Designing an antibody Fv against Tigger transposable element-derived protein 7

The target is the HTH CENPB-type domain of human Tigger transposable element-derived protein 7.

Target sequence: KRKRTTGAKYGDVDDAVYMWYQQKRSAGVPVRGVELQAAAERFARCFGRTDFKASTGWLFRFRNRHAIGNRK

Starting binder, numbered sequentially along each chain: VH: EVQLVQSGAEVKKPGASVKVSCKASGYSISKGPMHWVRQAPGQGLEWIGGIIPLIDIAIYRRKFQGRVTMTADTSTSTVYMELSSLRSEDTAVYYCARLLGGALEYWGQGTLVTVSS VL: DVQVTQSPSSLSASVGDRVTITCRSSQSVDYYDDYDNLSWYLHKPGKAPQLLIYEGDIRASGVPDRFSGSGSGTDFTLTISSLQPEDFATYYCMQHAKGKVTFGQGTKVEIK

Here is the predicted structure of the unmutated complex.
Amino acid sequence: KRKRTTGAKYGDVDDAVYMWYQQKRSAGVPVRGVELQAAAERFARCFGRTDFKASTGWLFRFRNRHAIGNRK
Amino acid sequence: EVQLVQSGAEVKKPGASVKVSCKASGYSISKGPMHWVRQAPGQGLEWIGGIIPLIDIAIYRRKFQGRVTMTADTSTSTVYMELSSLRSEDTAVYYCARLLGGALEYWGQGTLVTVSS
Amino acid sequence: DVQVTQSPSSLSASVGDRVTITCRSSQSVDYYDDYDNLSWYLHKPGKAPQLLIYEGDIRASGVPDRFSGSGSGTDFTLTISSLQPEDFATYYCMQHAKGKVTFGQGTKVEIK
């Protein structure tokens, strides 16, 4: 019964984006939303997830899931 | 087919370090995170940490912070876990496992590390 | 820190029995965060752990249909509908979230 597995299906991509983001922030480098989307799509392609799309909806959910504020 | 082949068993004295390798075949390690899990005698599975070779970033369980280092060599498709300042409590079978999505689908055969005085 | 608790810690059963193992997370996760994933593993001495169930209820490739997973949120269940001789093992649930992995303490299923 496999219909939608968006969250679990891309958990590895999510990990990569979040860890990359944390590294940037710990180094004092601000990260904008478009940079998060670009990183996510790059990591997804490298991981073989050719059907992944880092839409603005994905960005909103990513920030909520990791408690990342839009304005810093 | 994906396979993870680990280095052989090791016997160490307290205070020493051990470095276990995990060589992947059937895929490039740059395609996802690799985690390390151990099981001490009579105990359950214990997560140690994970590394994402593509971006060369590792995260460790707080208990191991300062004693563990995970590295990756994409040219040889191999990840490494080094655990320093070994104690008898570190005696365990150590596994590498590939995270695919959100689950550890592929596992290495395990490496027994024995720490004895 | 998140804890994952399994129940029971051990059980004795006979071939053909229905076995149920539960797994509970100590913290509720953000409702919007659907990356909190729960999976189940079988582990026998001398062998690597084997993935049985991922995303709470999806069987991994090659896993017999007597294994099923259910639950959501903080409470999850692994059911073995008719225990077979090869199923005597230790079972673990695992929560993956935000780059981290947490295992339950394990449930040892022994022959009665």

All structures and binding effects here are computed predictions, not measurements.

The first mutant changes VL tyrosine 35, which rests against target Gly7, to lysine. Predicted binding deteriorates sharply, and the starting design remains the running best. No reliable bound arrangement emerges, but the target's nearby N-terminal loop is rich in arginine and lysine and may repel another positive charge.

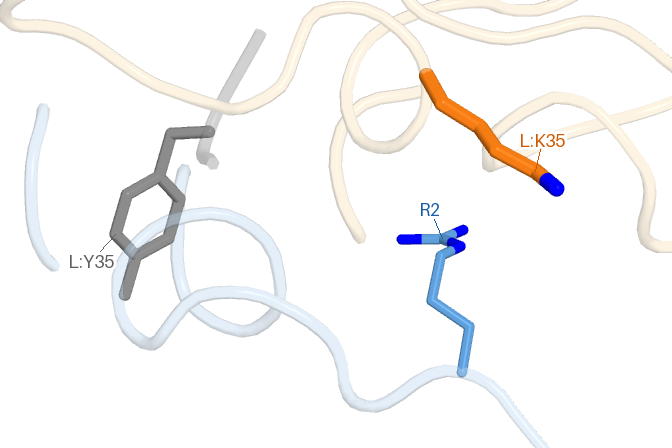
VL tyrosine 35 to lysine near target Arg2, with the old binder overlaid on the new pose, the old side chain gray, the new one orange and the target residue blue. Dashes in these pictures mark polar contacts in a single prediction; the discussion ignores those that don't recur across predictions.

The next mutant combines VH isoleucine 55 to phenylalanine, VH leucine 99 to lysine and VL aspartate 33 to tryptophan. VH Ile55 lies against target Ala16, Trp20 and Phe43, VH Leu99 meets target Asp12, and VL Asp33 grazes target Arg65. Think of this set as a large downgrade to predicted binding. The complex cannot be modelled with confidence. Phenylalanine may crowd a snug hydrophobic site, but no single change can be blamed.

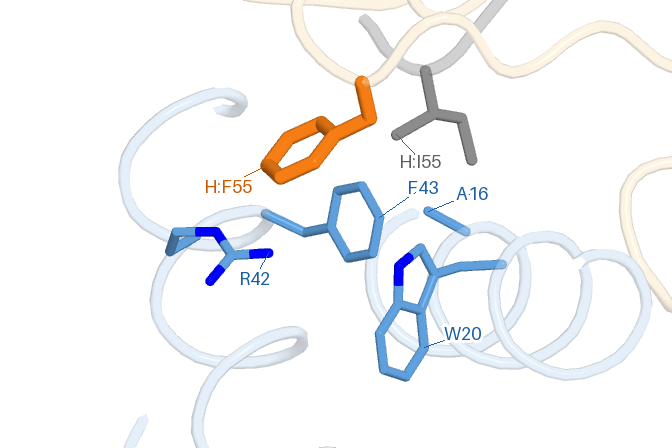
VH isoleucine 55 to phenylalanine, with target Ala16, Trp20, Arg42 and Phe43.

VH glycine 101 to glutamine alters a residue whose backbone hydrogen-bonds to target Asp12. This mutant is predicted to perform worse than the running best. The glutamine only brushes target Lys9, and the bonds to Asp12 disappear. Glycine's small size probably lets the backbone approach closely enough to make them.

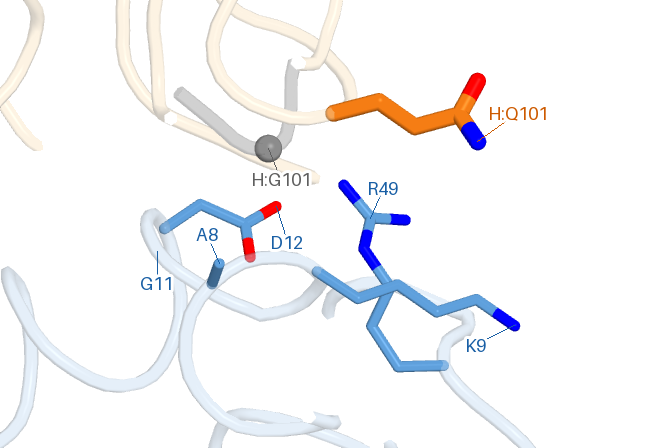
VH glycine 101 to glutamine, with target Lys9, Gly11 and Asp12.

VH leucine 99 to glutamine, VL tyrosine 35 to isoleucine and VL lysine 98 to asparagine come together. The leucine touches target Asp12 and the tyrosine target Gly7, while the lysine skims target Asp15, Arg65 and His66. This mutant is a keeper, predicted to bind better, and all three changes carry forward. VH Gln99 hydrogen-bonds to target Asp15, VL Asn98 to target His66, and VL Ile35 lies against target Asp14 and Arg65. Removing a lysine beside an arginine may ease repulsion, though the contributions cannot be separated here.

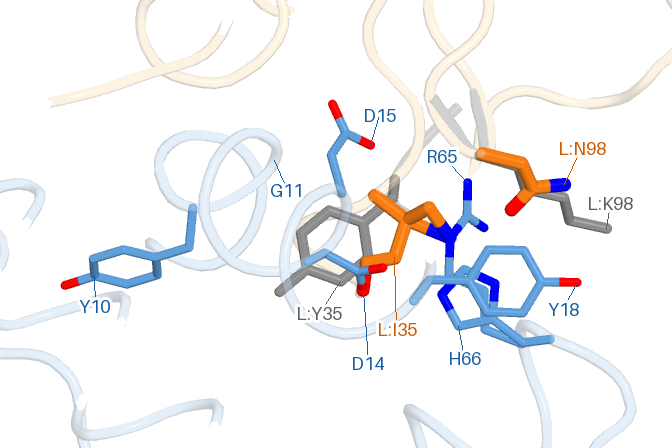
VL tyrosine 35 to isoleucine and VL lysine 98 to asparagine, with target Asp14, Asp15, Arg65 and His66.

VL aspartate 34 to asparagine removes a charge that lightly touches target Gly7 and Ala8. Predicted binding improves, and this becomes the running best. The asparagine has no lasting target contact, so the benefit is probably indirect: its neighbor VL Asp36 gains a salt bridge to target Arg4, and VL Ile35 shifts onto target Arg2.

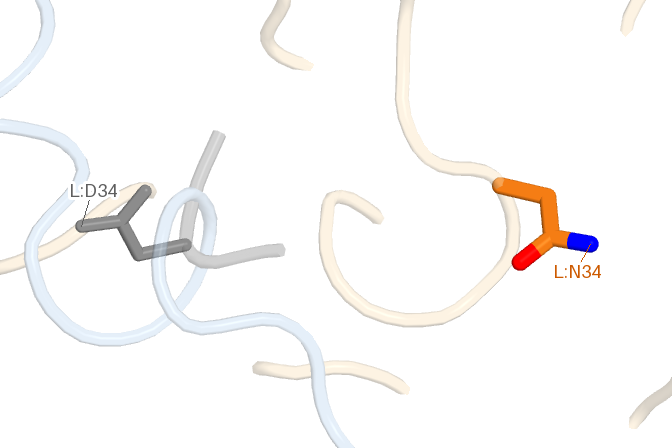
VL aspartate 34 to asparagine, with the old binder overlaid on the new pose.

VH aspartate 56 to glycine changes a residue with no persistent contact to the target. This counts as a downgrade to predicted binding. Glycine makes no steady contact either, but VH Ile52, Leu54 and Ile55 each lose some packing. Added flexibility may unsettle the loop that presents them.

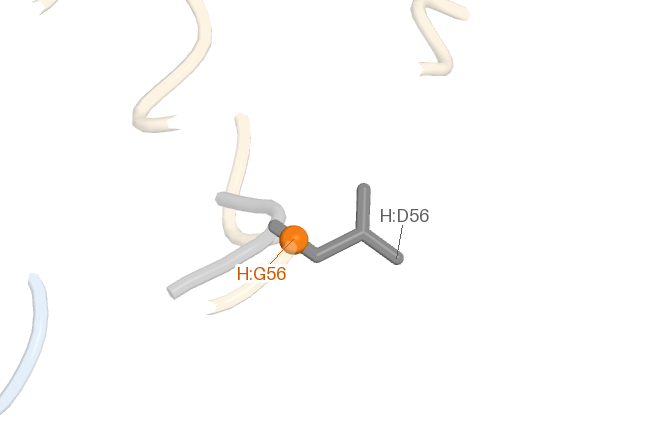
VH aspartate 56 to glycine, with no target residue near enough to draw.

VL histidine 96 to asparagine replaces a ring that sits against target Gly11 and Asp15 and hydrogen-bonds to the latter. In the prediction, the mutant performs far worse than the running best, and its placement on the target is uncertain. Asparagine can form hydrogen bonds too, but probably lacks the reach and packing surface of histidine.

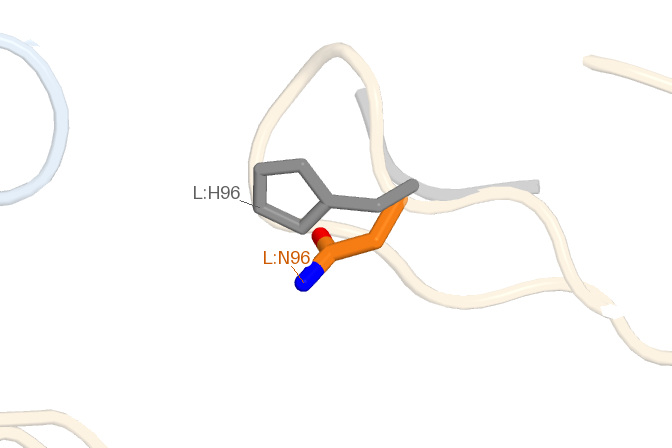
VL histidine 96 to asparagine, with the old binder overlaid on the new pose.

VH lysine 31 to aspartate reverses a charge at the edge of target Cys46 and Phe47. This one is dropped, as it is expected to bind worse. The aspartate grazes the same pair, while the distant VL Asp36 loses a hydrogen bond to target Thr5. The local contacts do not explain the decline.

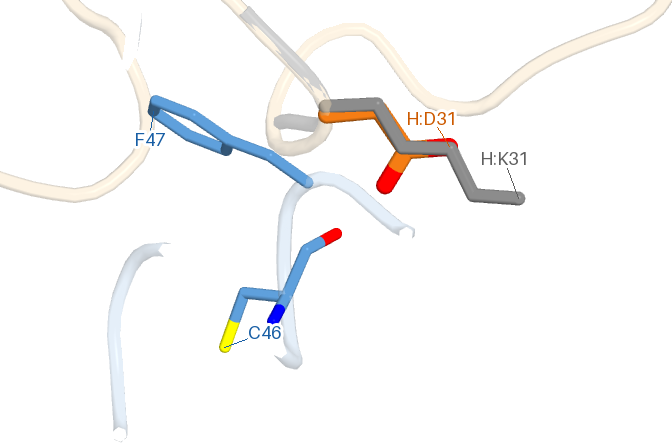
VH lysine 31 to aspartate, with target Cys46 and Phe47.

VH glycine 102 to arginine adds a long side chain where the binder just reaches target Ala8 and Gly11. Modelled binding deteriorates. The arginine forms salt bridges with target Asp14 and Asp15, yet VH Gly101 loses a hydrogen bond to target Asp12 and VH Ile52 leaves target Asp15. The new charge pairs apparently do not repay the disturbance around them.

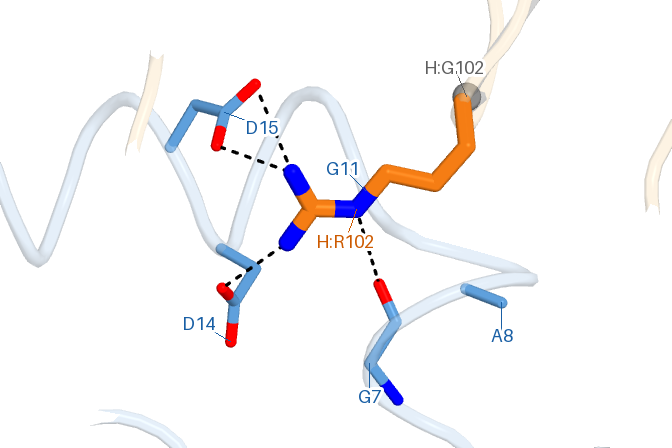
VH glycine 102 to arginine, with target Gly7, Ala8, Gly11, Asp14 and Asp15.

VH isoleucine 57 to threonine puts a smaller, polar residue where the binder covers target Met19 and Gln23. Think of it as neutral for predicted binding; it is not carried forward. Threonine still touches Met19 and now hydrogen-bonds to Gln23, suggesting that this rim of the hydrophobic patch accepts either chemistry.

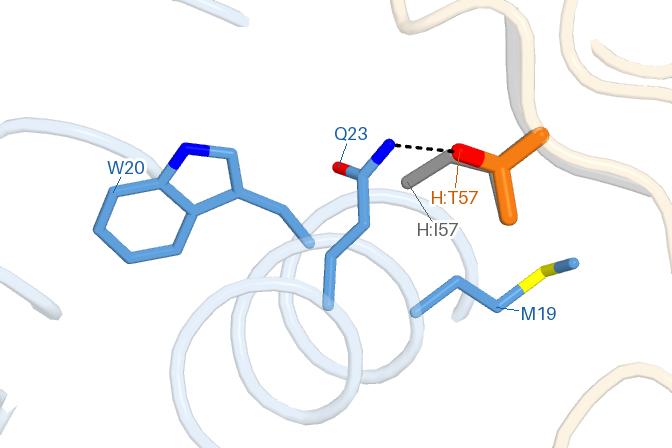
VH isoleucine 57 to threonine, with target Met19, Trp20 and Gln23.

VL isoleucine 35 to valine trims one carbon from the side chain lying against target Arg2. The mutant is predicted to fare worse than the running best. Valine settles against target Arg4, Gly7 and Ala8 instead, and VL Asp36 loses its salt bridge to target Arg2 and its bond to the backbone of target Thr5. A small trim seems enough to displace useful polar contacts next door.

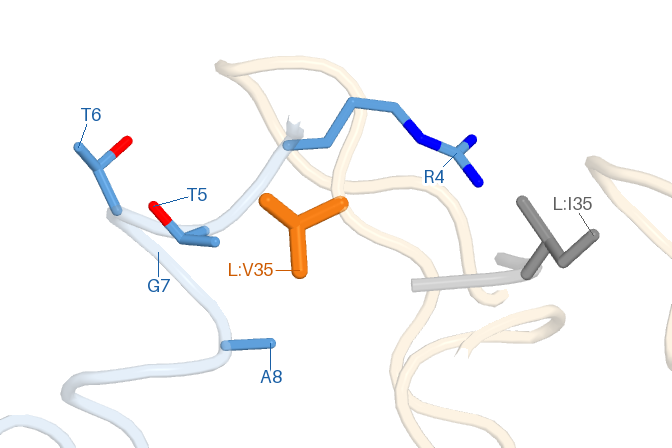
VL isoleucine 35 to valine near target Arg4, Gly7 and Ala8, with the old binder overlaid on the new pose.

VH lysine 31 to arginine retains the positive charge that skirts target Cys46 and Phe47. The mutant is discarded, with far worse predicted binding. Arginine presses against Phe47, but VH Ile52, VL Tyr31 and VL Ile35 all lose contacts. Accommodating its broad tip may shift the whole binder.

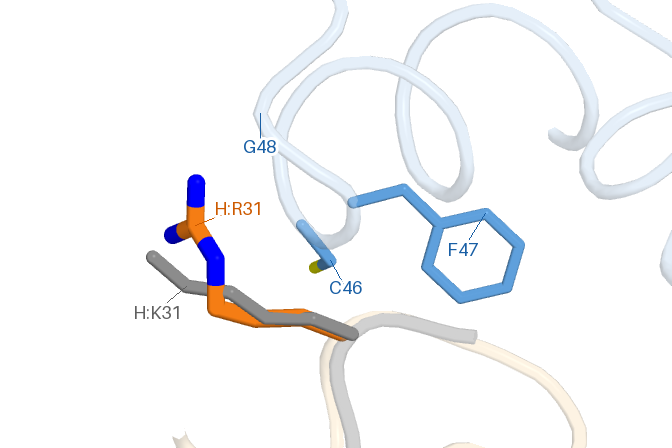
VH lysine 31 to arginine, with target Cys46, Phe47 and Gly48.

VH lysine 31 to valine offers the same target pair a compact hydrophobic group. Predicted binding remains comparable, so lysine stays. Valine fits against both Cys46 and Phe47, but losses elsewhere, including the salt bridge from VL Asp36 to target Arg4, may cancel the gain.

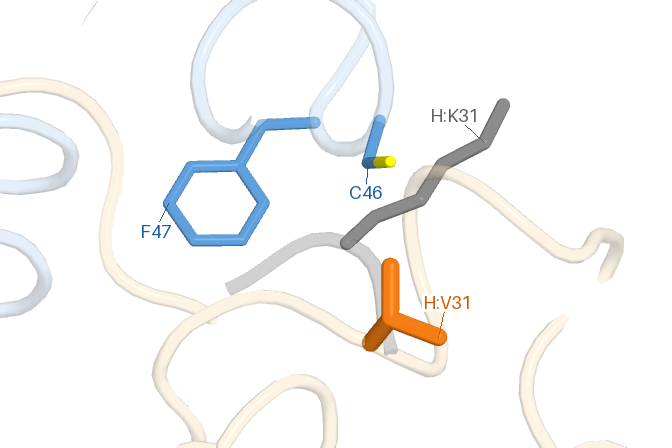
VH lysine 31 to valine, with target Cys46 and Phe47.

VH glutamine 99 to leucine restores the starting residue, giving up a hydrogen bond to target Asp15. The change is neutral for computed binding, and glutamine is retained. Leucine returns to target Asp12. Since either residue serves, the earlier gain from three changes probably owes more to one or both of those in VL.

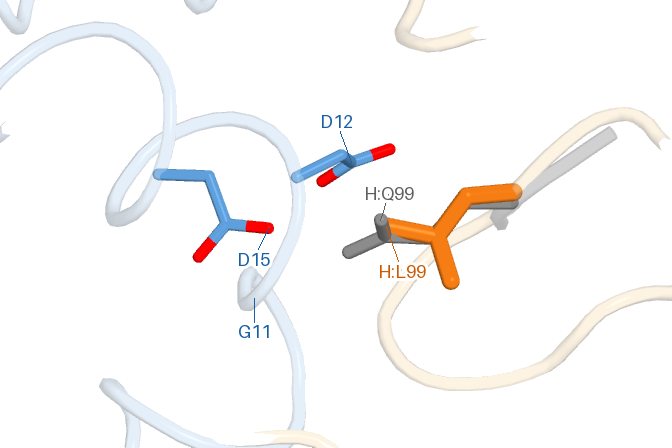
VH glutamine 99 to leucine, with target Gly11, Asp12 and Asp15.

VL tyrosine 31 to leucine removes an aromatic ring spanning target Asn64 and Arg65. The mutant's predicted performance falls below that of the running best. Leucine holds only Arg65, and VL Ile35 and Asp36 lose contacts with the target's N-terminal loop. The larger ring may help position this whole stretch of VL.

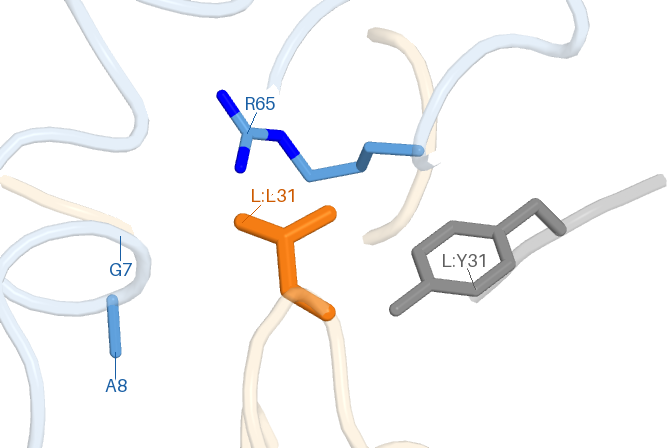
VL tyrosine 31 to leucine near target Gly7, Ala8 and Arg65, with the old binder overlaid on the new pose.

VL glycine 99 to alanine adds a methyl group to a residue whose backbone hydrogen-bonds to target Asp15. The prediction shows no real gain or loss, and glycine stays. Alanine preserves the bond and adds packing against target Asp15 and Met19, perhaps offset by contacts lost at VH Ile55 and Gly101.

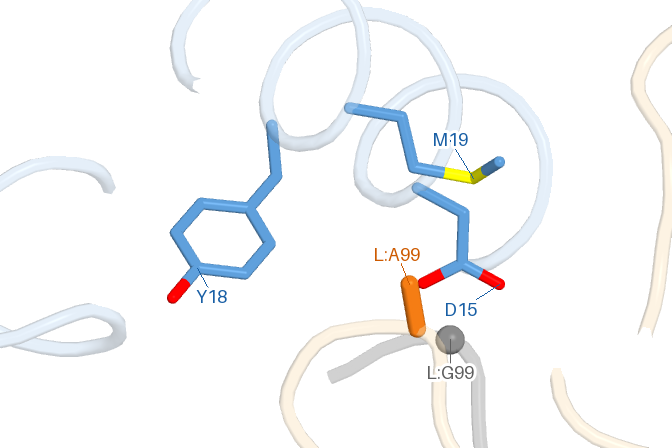
VL glycine 99 to alanine, with target Asp15, Tyr18 and Met19.

Another mutant joins VH glycine 102 to glutamine, VL isoleucine 35 to aspartate and VL glycine 99 to leucine. In that order, the old residues brush target Ala8 and Gly11, lean on target Arg2 and bond to target Asp15. Predicted binding remains comparable, and none of the changes is kept. VH Gln102 hydrogen-bonds to the backbone of Ala8, VL Asp35 scarcely reaches Arg2, and VL Leu99 keeps its backbone bond while touching target Met19. Gains and losses may be masking one another.

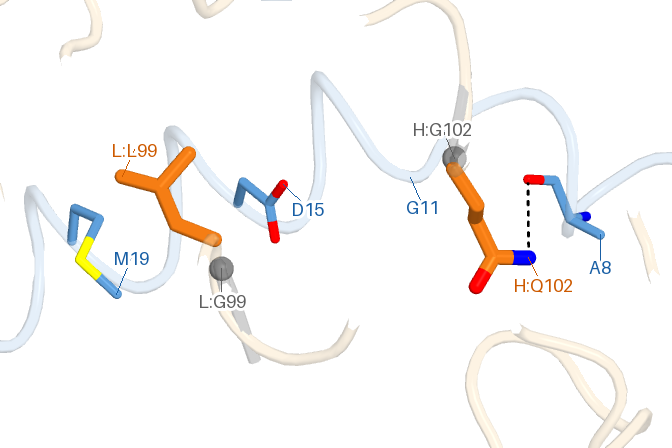
VL glycine 99 to leucine and VH glycine 102 to glutamine, with target Ala8, Gly11, Asp15 and Met19.

VH proline 33 to isoleucine replaces a residue resting on target Asp12. Think of this as an upgrade to predicted binding, and it is kept. Isoleucine lies against target Asp15 and Ala16, while VH Gln99 picks up Asp12 and VH Ile57 reaches target Trp20. The branched side chain probably fills the space along the helix better, even though nearby residues give up some packing.

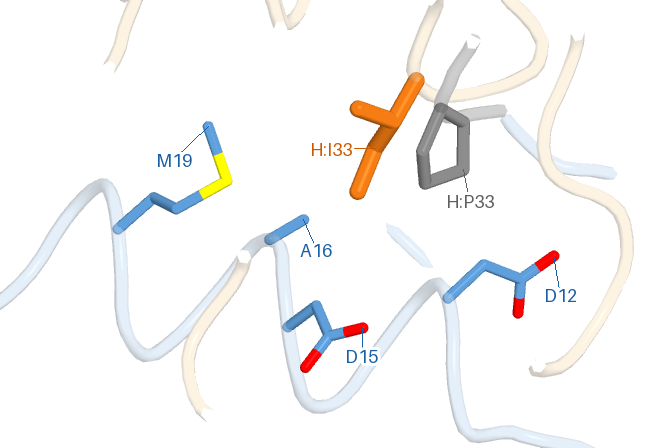
VH proline 33 to isoleucine, with target Asp12, Asp15, Ala16 and Met19.

The best design overall carries VH Ile33 and Gln99 with VL Asn34, Ile35 and Asn98. It is predicted to bind far better than the start, with a confidently modelled interface.

Final binder: VH: EVQLVQSGAEVKKPGASVKVSCKASGYSISKGIMHWVRQAPGQGLEWIGGIIPLIDIAIYRRKFQGRVTMTADTSTSTVYMELSSLRSEDTAVYYCARQLGGALEYWGQGTLVTVSS VL: DVQVTQSPSSLSASVGDRVTITCRSSQSVDYYDNIDNLSWYLHKPGKAPQLLIYEGDIRASGVPDRFSGSGSGTDFTLTISSLQPEDFATYYCMQHANGKVTFGQGTKVEIK

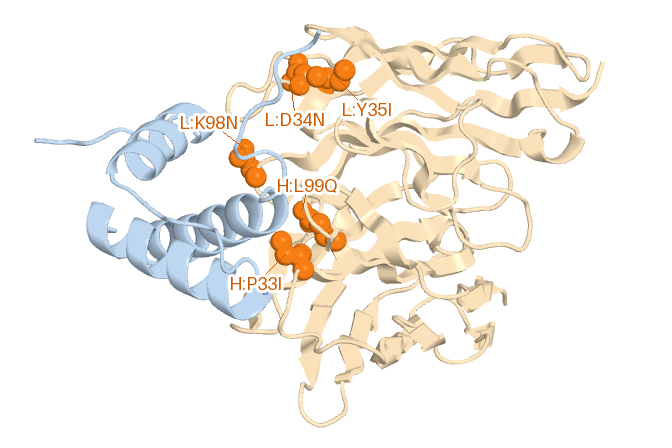
The final complex, with the target pale blue, the binder pale orange and side chains that differ from the start as orange spheres.

The predictions favor a binder that matches three surfaces. The target's helical patch of Ala16, Met19, Trp20 and Phe43 takes aliphatic side chains: VH Ile33, Ile52, Leu54, Ile55, Ile57 and Ile59, with threonine tolerated at 57. The acidic target residues Asp12 and Asp15 call for closely placed hydrogen bonds, particularly from VL His96 and the backbone of VH Gly101. Nearby, VL Asn98 bonds to target His66, VH 99 accepts glutamine or leucine, and VL 99 bonds through its backbone and tolerates a side chain. The basic target residues Arg2 and Arg4 pair with VL Asp36, Glu55 and Asp57, in an arrangement apparently supported by VL Tyr31, Asn34 and Ile35.

The predictions disfavor lysine or valine at VL 35, leucine at VL 31, asparagine at VL 96, glutamine at VH 101, arginine at VH 102, glycine at VH 56, and aspartate or arginine at VH 31. A new contact is no guarantee of better predicted binding, so each change is best judged by what it does to the packing and polar bonds across all three surfaces.